The target is an IMS import disulfide relay-system CHCH-CHCH-like Cx9C domain-containing protein from Phytophthora.

Target sequence: MDDLPSCFTTVRFIQAIWDGDAKEEDVLALETNRHLSGMYRNLRSCDSRFNAMRERGDAEDAGVDPATLPVASQLYAEFITCAGGALCEKATTAWTTCVESVQTQNKSIRDCDHVKKLMERCMSSKTEDLLKGLQPQIYRPSAAP

Starting minibinder sequence: SKERKIKRLKFLLRAFRAYVGDSEISDDKFKELYKEMVEAVENGMSEEEVYRLAIEKFKELLR

In silico complex, binder last:
Amino acid sequence: MDDLPSCFTTVRFIQAIWDGDAKEEDVLALETNRHLSGMYRNLRSCDSRFNAMRERGDAEDAGVDPATLPVASQLYAEFITCAGGALCEKATTAWTTCVESVQTQNKSIRDCDHVKKLMERCMSSKTEDLLKGLQPQIYRPSAAP
Amino acid sequence: SKERKIKRLKFLLRAFRAYVGDSEISDDKFKELYKEMVEAVENGMSEEEVYRLAIEKFKELLR
Repeated sequence: MDDLPSCFTTVRFIQAIWDGDAKEEDVLALETNRHLSGMYRNLRSCDSRFNAMRERGDAEDAGVDPATLPVASQLYAEFITCAGGALCEKATTAWTTCVESVQTQNKSIRDCDHVKKLMERCMSSKTEDLLKGLQPQIYRPSAAP
Repeated sequence: SKERKIKRLKFLLRAFRAYVGDSEISDDKFKELYKEMVEAVENGMSEEEVYRLAIEKFKELLR
């Protein structure tokens, strides 16, 4: 594993929104963007799954025994599946369908690596679209097309 | 702020560990990396530099 997964751009995007790093006016512009607002709202519907990951980390930092907490890899998988469905429905469906066939059809999880990578790359590409929707209004007059 | 950078870092380190698999890095080795990286931010390392360094250290742990 040489680099962070490409879908971590989505993780960092959500962190930036939760932390208030984007100006309120830019977030409002994104929420009303004809091409992006639906995808943005769908991604934000995953906030509870993102928060579950944060709460687990906070509990572990506070000294809670990890054995009493939800499995971290399961919380991550639930968030990524939700976020992937919001950004990249077809690719995410292909991945979850493949994972289900591993459980039911005696297939290797390695058979799903390709569709997983495609989902992750699509998520990164869609997140970049959201970031562009946030940023151009900051440095340009409101006359943007 | 430094507190915000630390929270973001903590999340990303835990998310990456979860991504590679909970058993791929021992709890002890992860805790050492986690503490080291948090201390680096506390001592003024930039967010971009700390992420780059964290990736290098994860590579070392996964070898």

All structures and binding effects described here come from prediction, and none has been measured.

What follows from F to E at position 16 of the binder? In the starting design, which serves as the first reference, F16 lies in helix 1 against the target's M1, L4, P5 and F8.

Prediction: Computed binding goes down sharply, and the candidate has no reliable pose. A carboxylate probably cannot make up for lost water on this nonpolar patch. The reference is unchanged.

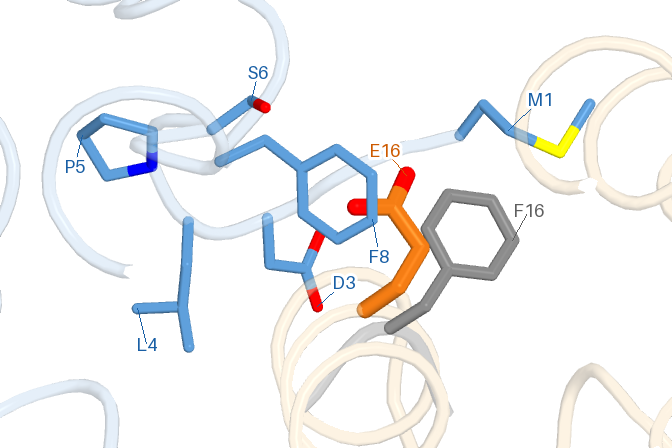
F to E at position 16 near the target's M1, L4, P5 and F8, with the old side chain gray, the new one orange and target residues blue. Here and below, any dashes link polar atoms that lie close in one sampled model; the text follows the consensus of the predictions, so the two can differ.

What about F to M at position 16, with M to L at position 37? The binder's F16 covers that same patch, while its M37, in helix 2, has no lasting target contact.

Prediction: The candidate ranks about level and is not kept. M16 still meets the target's L4 and F8, though not M1 or P5, and L37 makes no steady contact. A sizeable hydrophobic side chain seems sufficient at position 16, even without a ring.

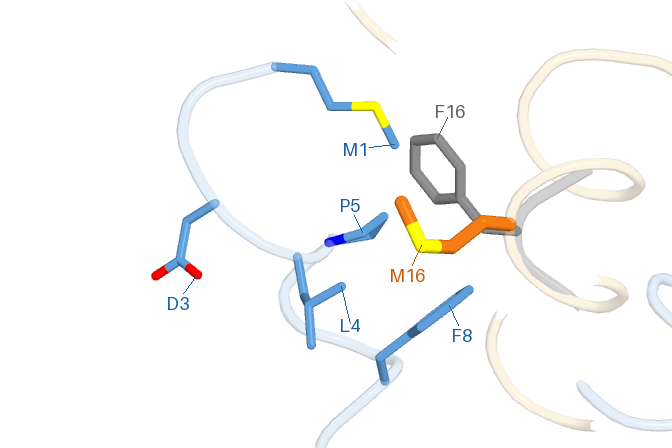
F to M at position 16, beside the target's M1, L4, P5 and F8.

How does R to L at position 4 fare alongside F to N at position 16? Both are in helix 1, where the binder's R4 hydrogen-bonds to the backbone of the target's D19 and forms a salt bridge with D21.

Prediction: This pair comes out far behind, with no dependable pose. It removes a charge partner and puts a polar amide on the nonpolar patch, and either could be responsible.

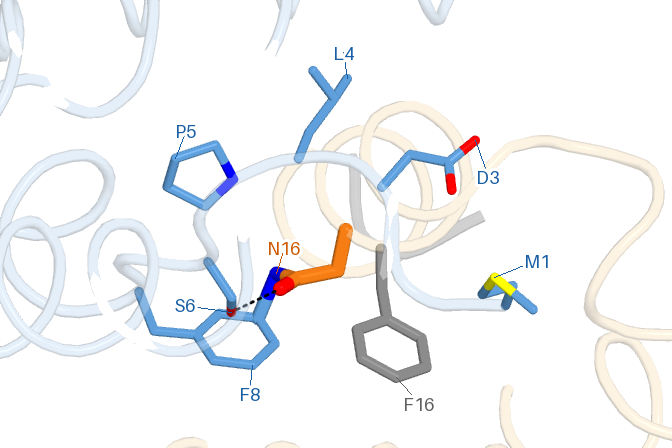
F to N at position 16, facing the target's M1, L4, P5 and F8.

Does I to L at position 55 matter? The binder's I55, in helix 3, rests on the target's L4.

Prediction: Computed binding hardly moves, so I55 stays. L55 touches the target's D3 as well as L4, and the binder's A15 reaches the target's Y76. Either isomer apparently supplies enough hydrophobic surface.

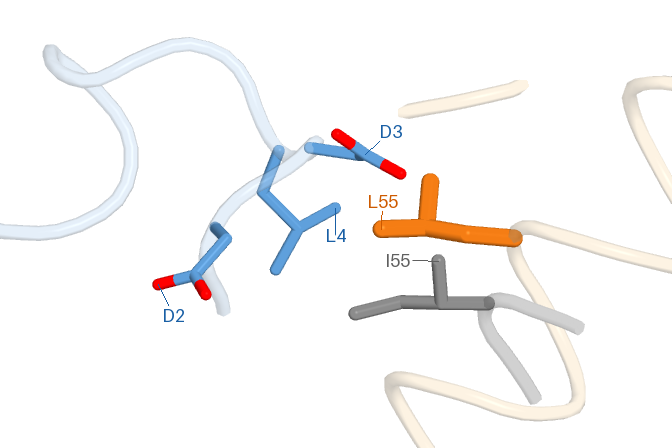
I to L at position 55, near the target's D2, D3 and L4.

What comes of Y to H at position 19 with K to A at position 59? The binder's Y19, in helix 1, leans on the target's P5 and Y76, and its K59, in helix 3, lies against the target's D2.

Prediction: The candidate comes out ahead and becomes the reference, carrying both substitutions forward. H19 keeps both contacts and adds a hydrogen bond to Y76, which the binder's A15 now also touches. A59 only grazes the target's M1. A compact ring that can hydrogen-bond may explain the gain, but neither substitution is tested alone.

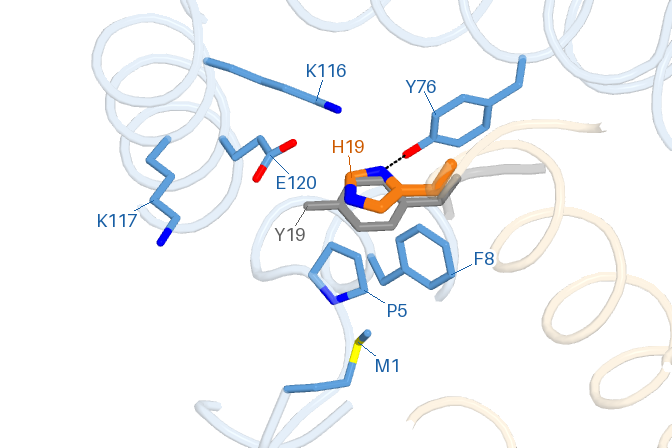
Y to H at position 19, with the target's P5, F8 and Y76.

Where do R to Y at position 8 and E to D at position 47 leave the design? The binder's R8, in helix 1, forms salt bridges with the target's D19 and D21, and its backbone hydrogen-bonds to Q15. E47, in binder helix 3, has no regular partner on the target.

Prediction: It ranks far lower, and no convincing pose emerges. Losing the positive charge beside the aspartates is the likelier cause, although the two effects are not separated.

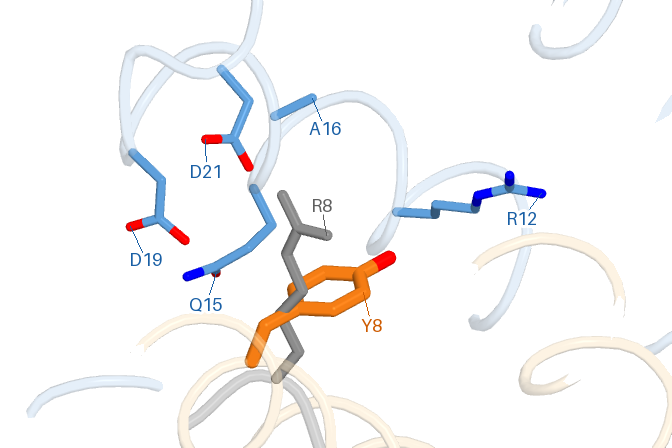
R to Y at position 8, near the target's Q15, D19 and D21.

How about F to N at position 11 plus D to L at position 22? F11, in binder helix 1, nestles among the target's V11, F50, M53 and R54. D22, in a binder loop, hydrogen-bonds to the target's S73.

Prediction: The candidate is greatly inferior by the score and cannot be placed reliably. Asparagine is small and polar for a largely hydrophobic pocket, and leucine's side chain cannot hydrogen-bond, so both may contribute.

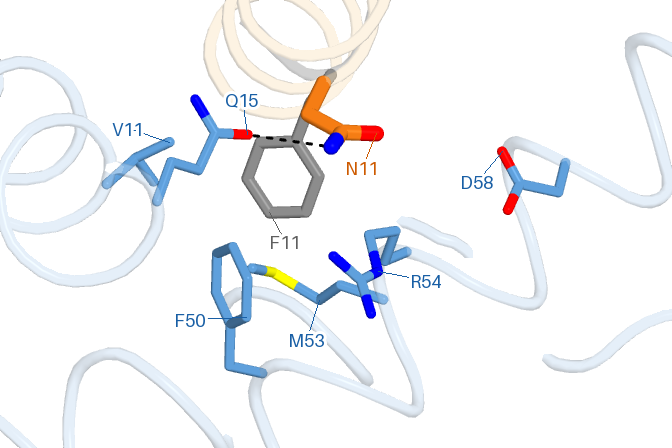
F to N at position 11, among the target's V11, F50, M53 and R54.

What is the effect of K to L at position 10 with E to A at position 47? K10, in binder helix 1, forms a salt bridge with the target's D61, whereas the binder's E47 holds no steady contact.

Prediction: Computed binding goes down steeply. L10 merely brushes D61, A47 remains unengaged, and the binder's Y34 loses its own hydrogen bond to D61. A new salt bridge from the binder's E48 to the target's R12 does not compensate. Weaker pairing around D61 is a plausible cause, though position 47 may share the blame.

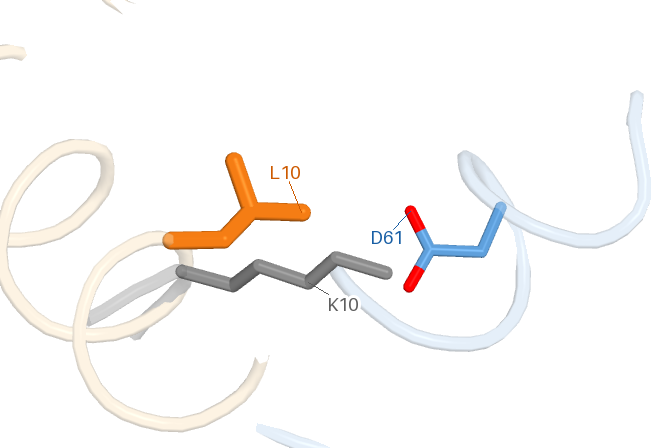
K to L at position 10, next to the target's D61.

What does A to V at position 15 do? The binder's A15, in helix 1, sits against the target's F8 and Y76.

Prediction: The candidate falls far behind. V15 touches the target's C7 and Y76 but not F8. The binder's L12 also loses F8, and its K10 loses the salt bridge to D61. The space seems too tight for a branched side chain, which would disturb the fit along the helix.

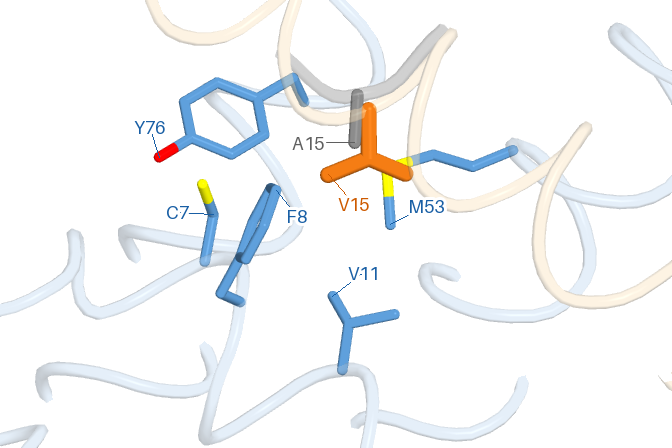
A to V at position 15, beside the target's C7, F8 and Y76.

How do F to E at position 11 and R to G at position 14 compare with the reference? The binder's F11 occupies the pocket by the target's F50 and M53. Its R14, also in helix 1, lies on the target's G57 and forms salt bridges with E60 and D61, despite the nearby positive R56.

Prediction: They rank much lower, with no trustworthy pose. A charge in the pocket, lost salt bridges and a helix loosened by glycine are all possible reasons.

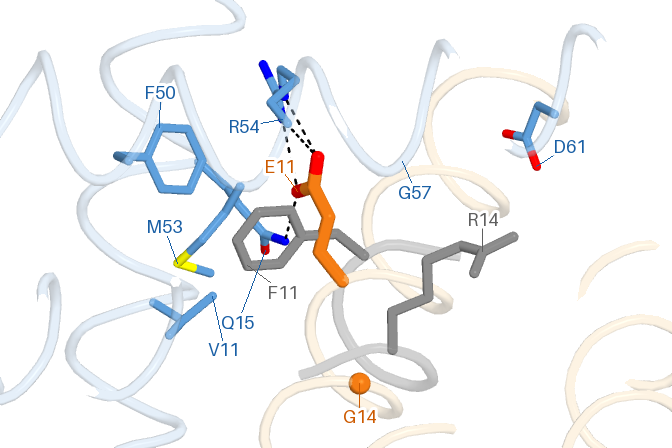
F to E at position 11 and R to G at position 14, near the target's F50, M53, G57 and D61.

What happens with H to R at position 19? The binder's H19 contacts the target's P5 and hydrogen-bonds to Y76.

Prediction: Computed binding goes down a long way, and the pose shifts. R19 gains a salt bridge to the target's D3 and a backbone hydrogen bond with L4, but approaches the positive K116 and loses both P5 and the hydrogen bond to Y76. The binder's A15 and F16 shed contacts too. The long side chain seems to draw helix 1 off its hydrophobic seat.

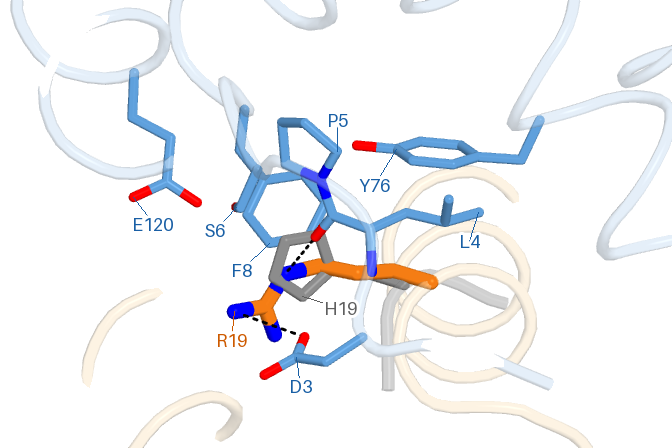
H to R at position 19, with the target's D3, L4, P5, S6 and Y76.

What results from R to E at position 8 with R to K at position 14? The binder's R8 pairs with the target's D19 and D21, and its R14 with E60 and D61.

Prediction: By the score, this is far inferior, and the pose is uncertain. Repulsion between the binder's E8 and the target's aspartates is the leading suspect. K14 preserves the charge, but its own effect is unknown.

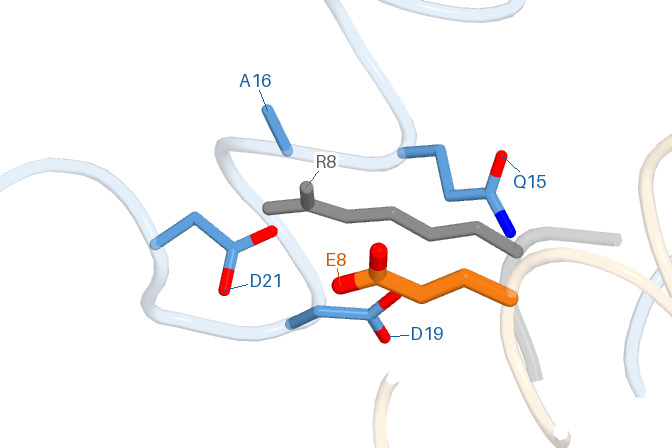
R to E at position 8, facing the target's Q15, D19 and D21.

Does L to I at position 12 change the ranking? The binder's L12, in helix 1, touches the target's F8, V11 and R12.

Prediction: The candidate ranks higher, and the reference now includes I12. It keeps F8 and V11 and trades the target's R12 for L4 and Q15. Since size and polarity are unchanged, a closer match of shape probably accounts for the gain.

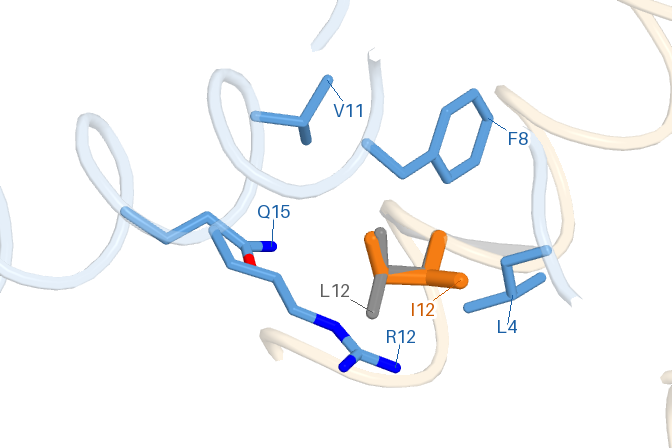
L to I at position 12, among the target's L4, F8, V11, R12 and Q15.

How does R to K at position 4 perform? The binder's R4 hydrogen-bonds to the backbone of the target's D19 and pairs with D21.

Prediction: The two designs are roughly tied, and R4 is retained. K4 loses the hydrogen bond but still touches D19 and keeps the salt bridge, suggesting that charge matters more here than arginine's particular shape.

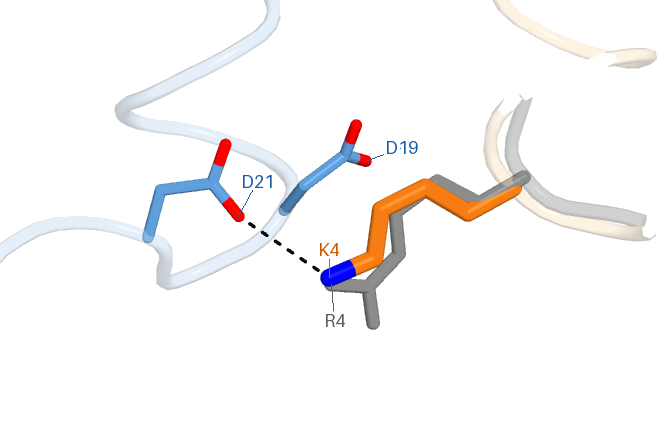
R to K at position 4, beside the target's D19 and D21.

And R to G at position 8? The binder's R8 lies against the target's Q15 and D19, with salt bridges to D19 and D21.

Prediction: It comes out far behind. G8 keeps only the backbone hydrogen bond to Q15, and the binder's K10, I12 and A15 also lose contacts, despite a few gains along the helix. This single substitution supports a need for positive charge at position 8, though glycine's flexibility may add to the cost.

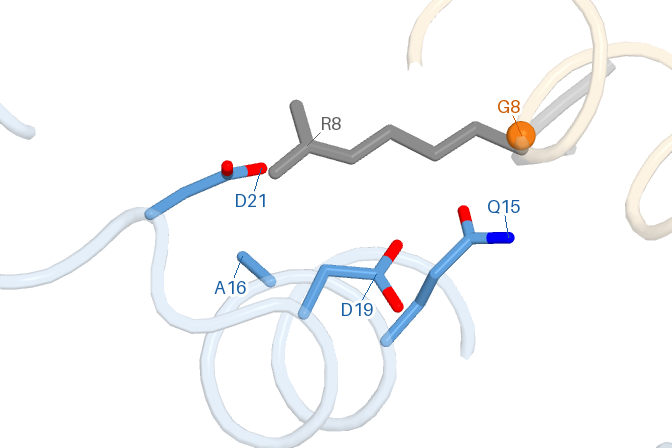
R to G at position 8, near the target's Q15, D19 and D21.

With I12 in place, what does H to R at position 19 do? The binder's H19 now touches the target's P5, F8 and Y76, still hydrogen-bonding to Y76.

Prediction: Computed binding again goes down heavily. R19 bonds to the target's D3 and the backbone of L4, while the binder's I12 loses L4 and its F16 loses L4 and P5. The new polar contacts appear to cost more in packing than they return.

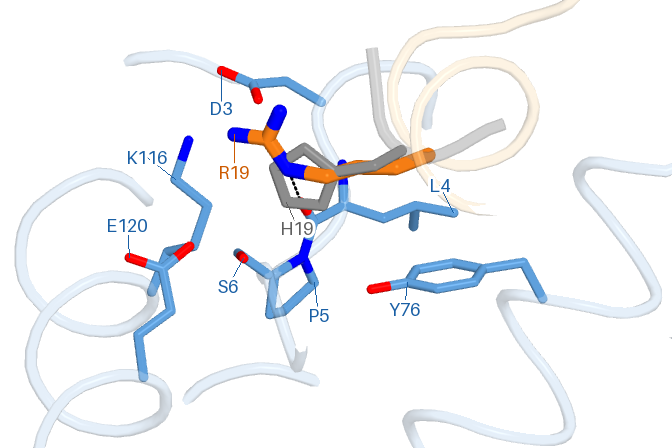
H to R at position 19, near the target's D3, L4, P5, S6 and Y76.

What if R to K at position 4 accompanies H to R at position 19? The binder's R4 engages the target's D19 and D21, and its H19 meets P5, F8 and Y76.

Prediction: The combination ranks far lower. K4 keeps its salt bridge, while R19 lies on the target's L4, S6 and Y76 without hydrogen bonds. Given how each substitution fares alone, R19 is the probable cause.

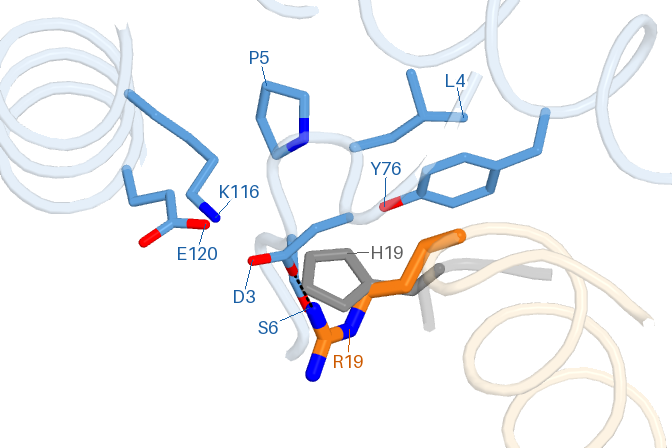
H to R at position 19, alongside the target's L4, S6 and Y76.

Does E to K at position 24 make a difference? The binder's E24 sits in a loop and has no persistent target contact.

Prediction: Computed binding is essentially unchanged, so E24 stays. K24 finds no partner either, and the position is probably too remote for its charge to matter.

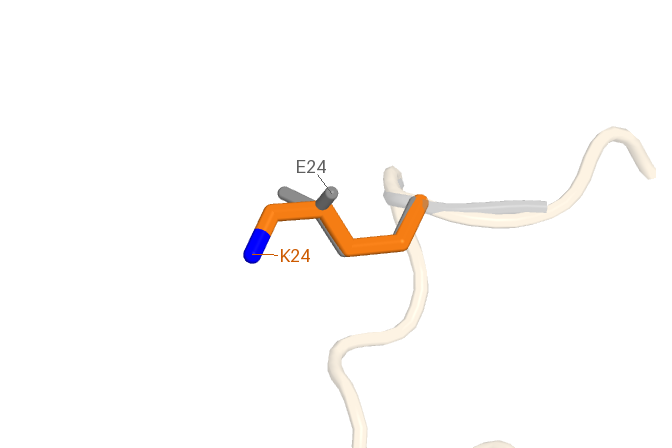
E to K at position 24, with no target residue close enough to draw.

How does I to F at position 12 work with H to R at position 19? The binder's I12 contacts the target's L4, F8, V11 and Q15, and its H19 contacts P5, F8 and Y76.

Prediction: The candidate is inferior by the score, though less so than with R19 alone. The pose shifts, and F12 touches only the target's F8. R19 forms backbone hydrogen bonds with the target's D3 and L4, while the binder's F16 loses L4 and P5. The contacts do not explain the milder drop.

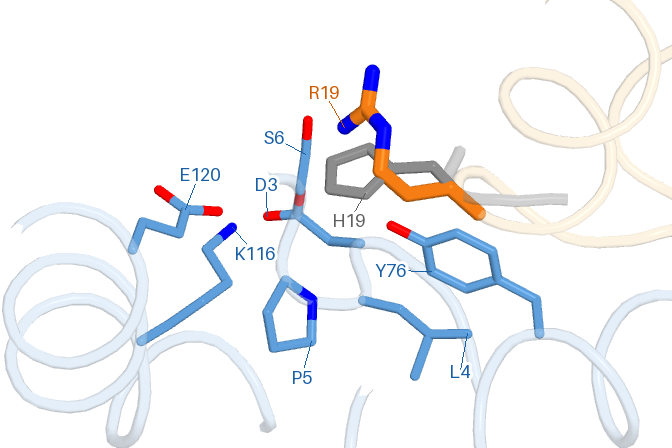
H to R at position 19, shown with the target's D3, L4, P5, S6 and Y76.

The best design overall carries L to I at position 12, Y to H at position 19 and K to A at position 59. It comes out far ahead of the start in the prediction, and its interface is modelled with confidence.

Final sequence: SKERKIKRLKFILRAFRAHVGDSEISDDKFKELYKEMVEAVENGMSEEEVYRLAIEKFAELLR

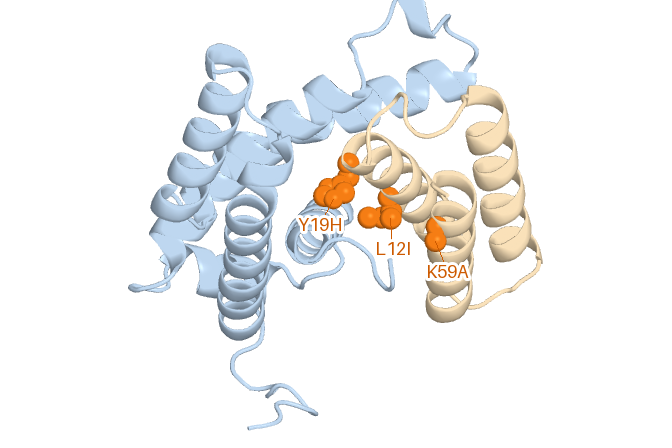
The whole final complex, with the target pale blue, the binder pale orange and the side chains that differ from the start as orange spheres.

The predictions favor a binder whose first helix presents a closely fitted hydrophobic face. That means isoleucine at position 12 against the target's L4, F8 and V11, a small alanine at 15 by F8 and Y76, and phenylalanine or perhaps methionine at 16 over L4 and F8. The binder's F11 is worth keeping in the pocket by the target's F50 and M53, and its H19 beside P5 and Y76, although the evidence for F11, and for histidine over tyrosine, comes from paired substitutions.

Around that face, the predictions favor positive charge: arginine at binder position 8 and arginine or lysine at 4 for the target's D19 and D21. Less certainly, they support the binder's K10 and R14 for the target's E60 and D61 patch, and its D22 for the target's S73. Binder positions 24 and 55 tolerate the changes tried. The things to avoid are polar or charged side chains at binder positions 11 and 16, added bulk at 15, loss of the positive charge at 8, and arginine at 19, even when it offers a new salt bridge.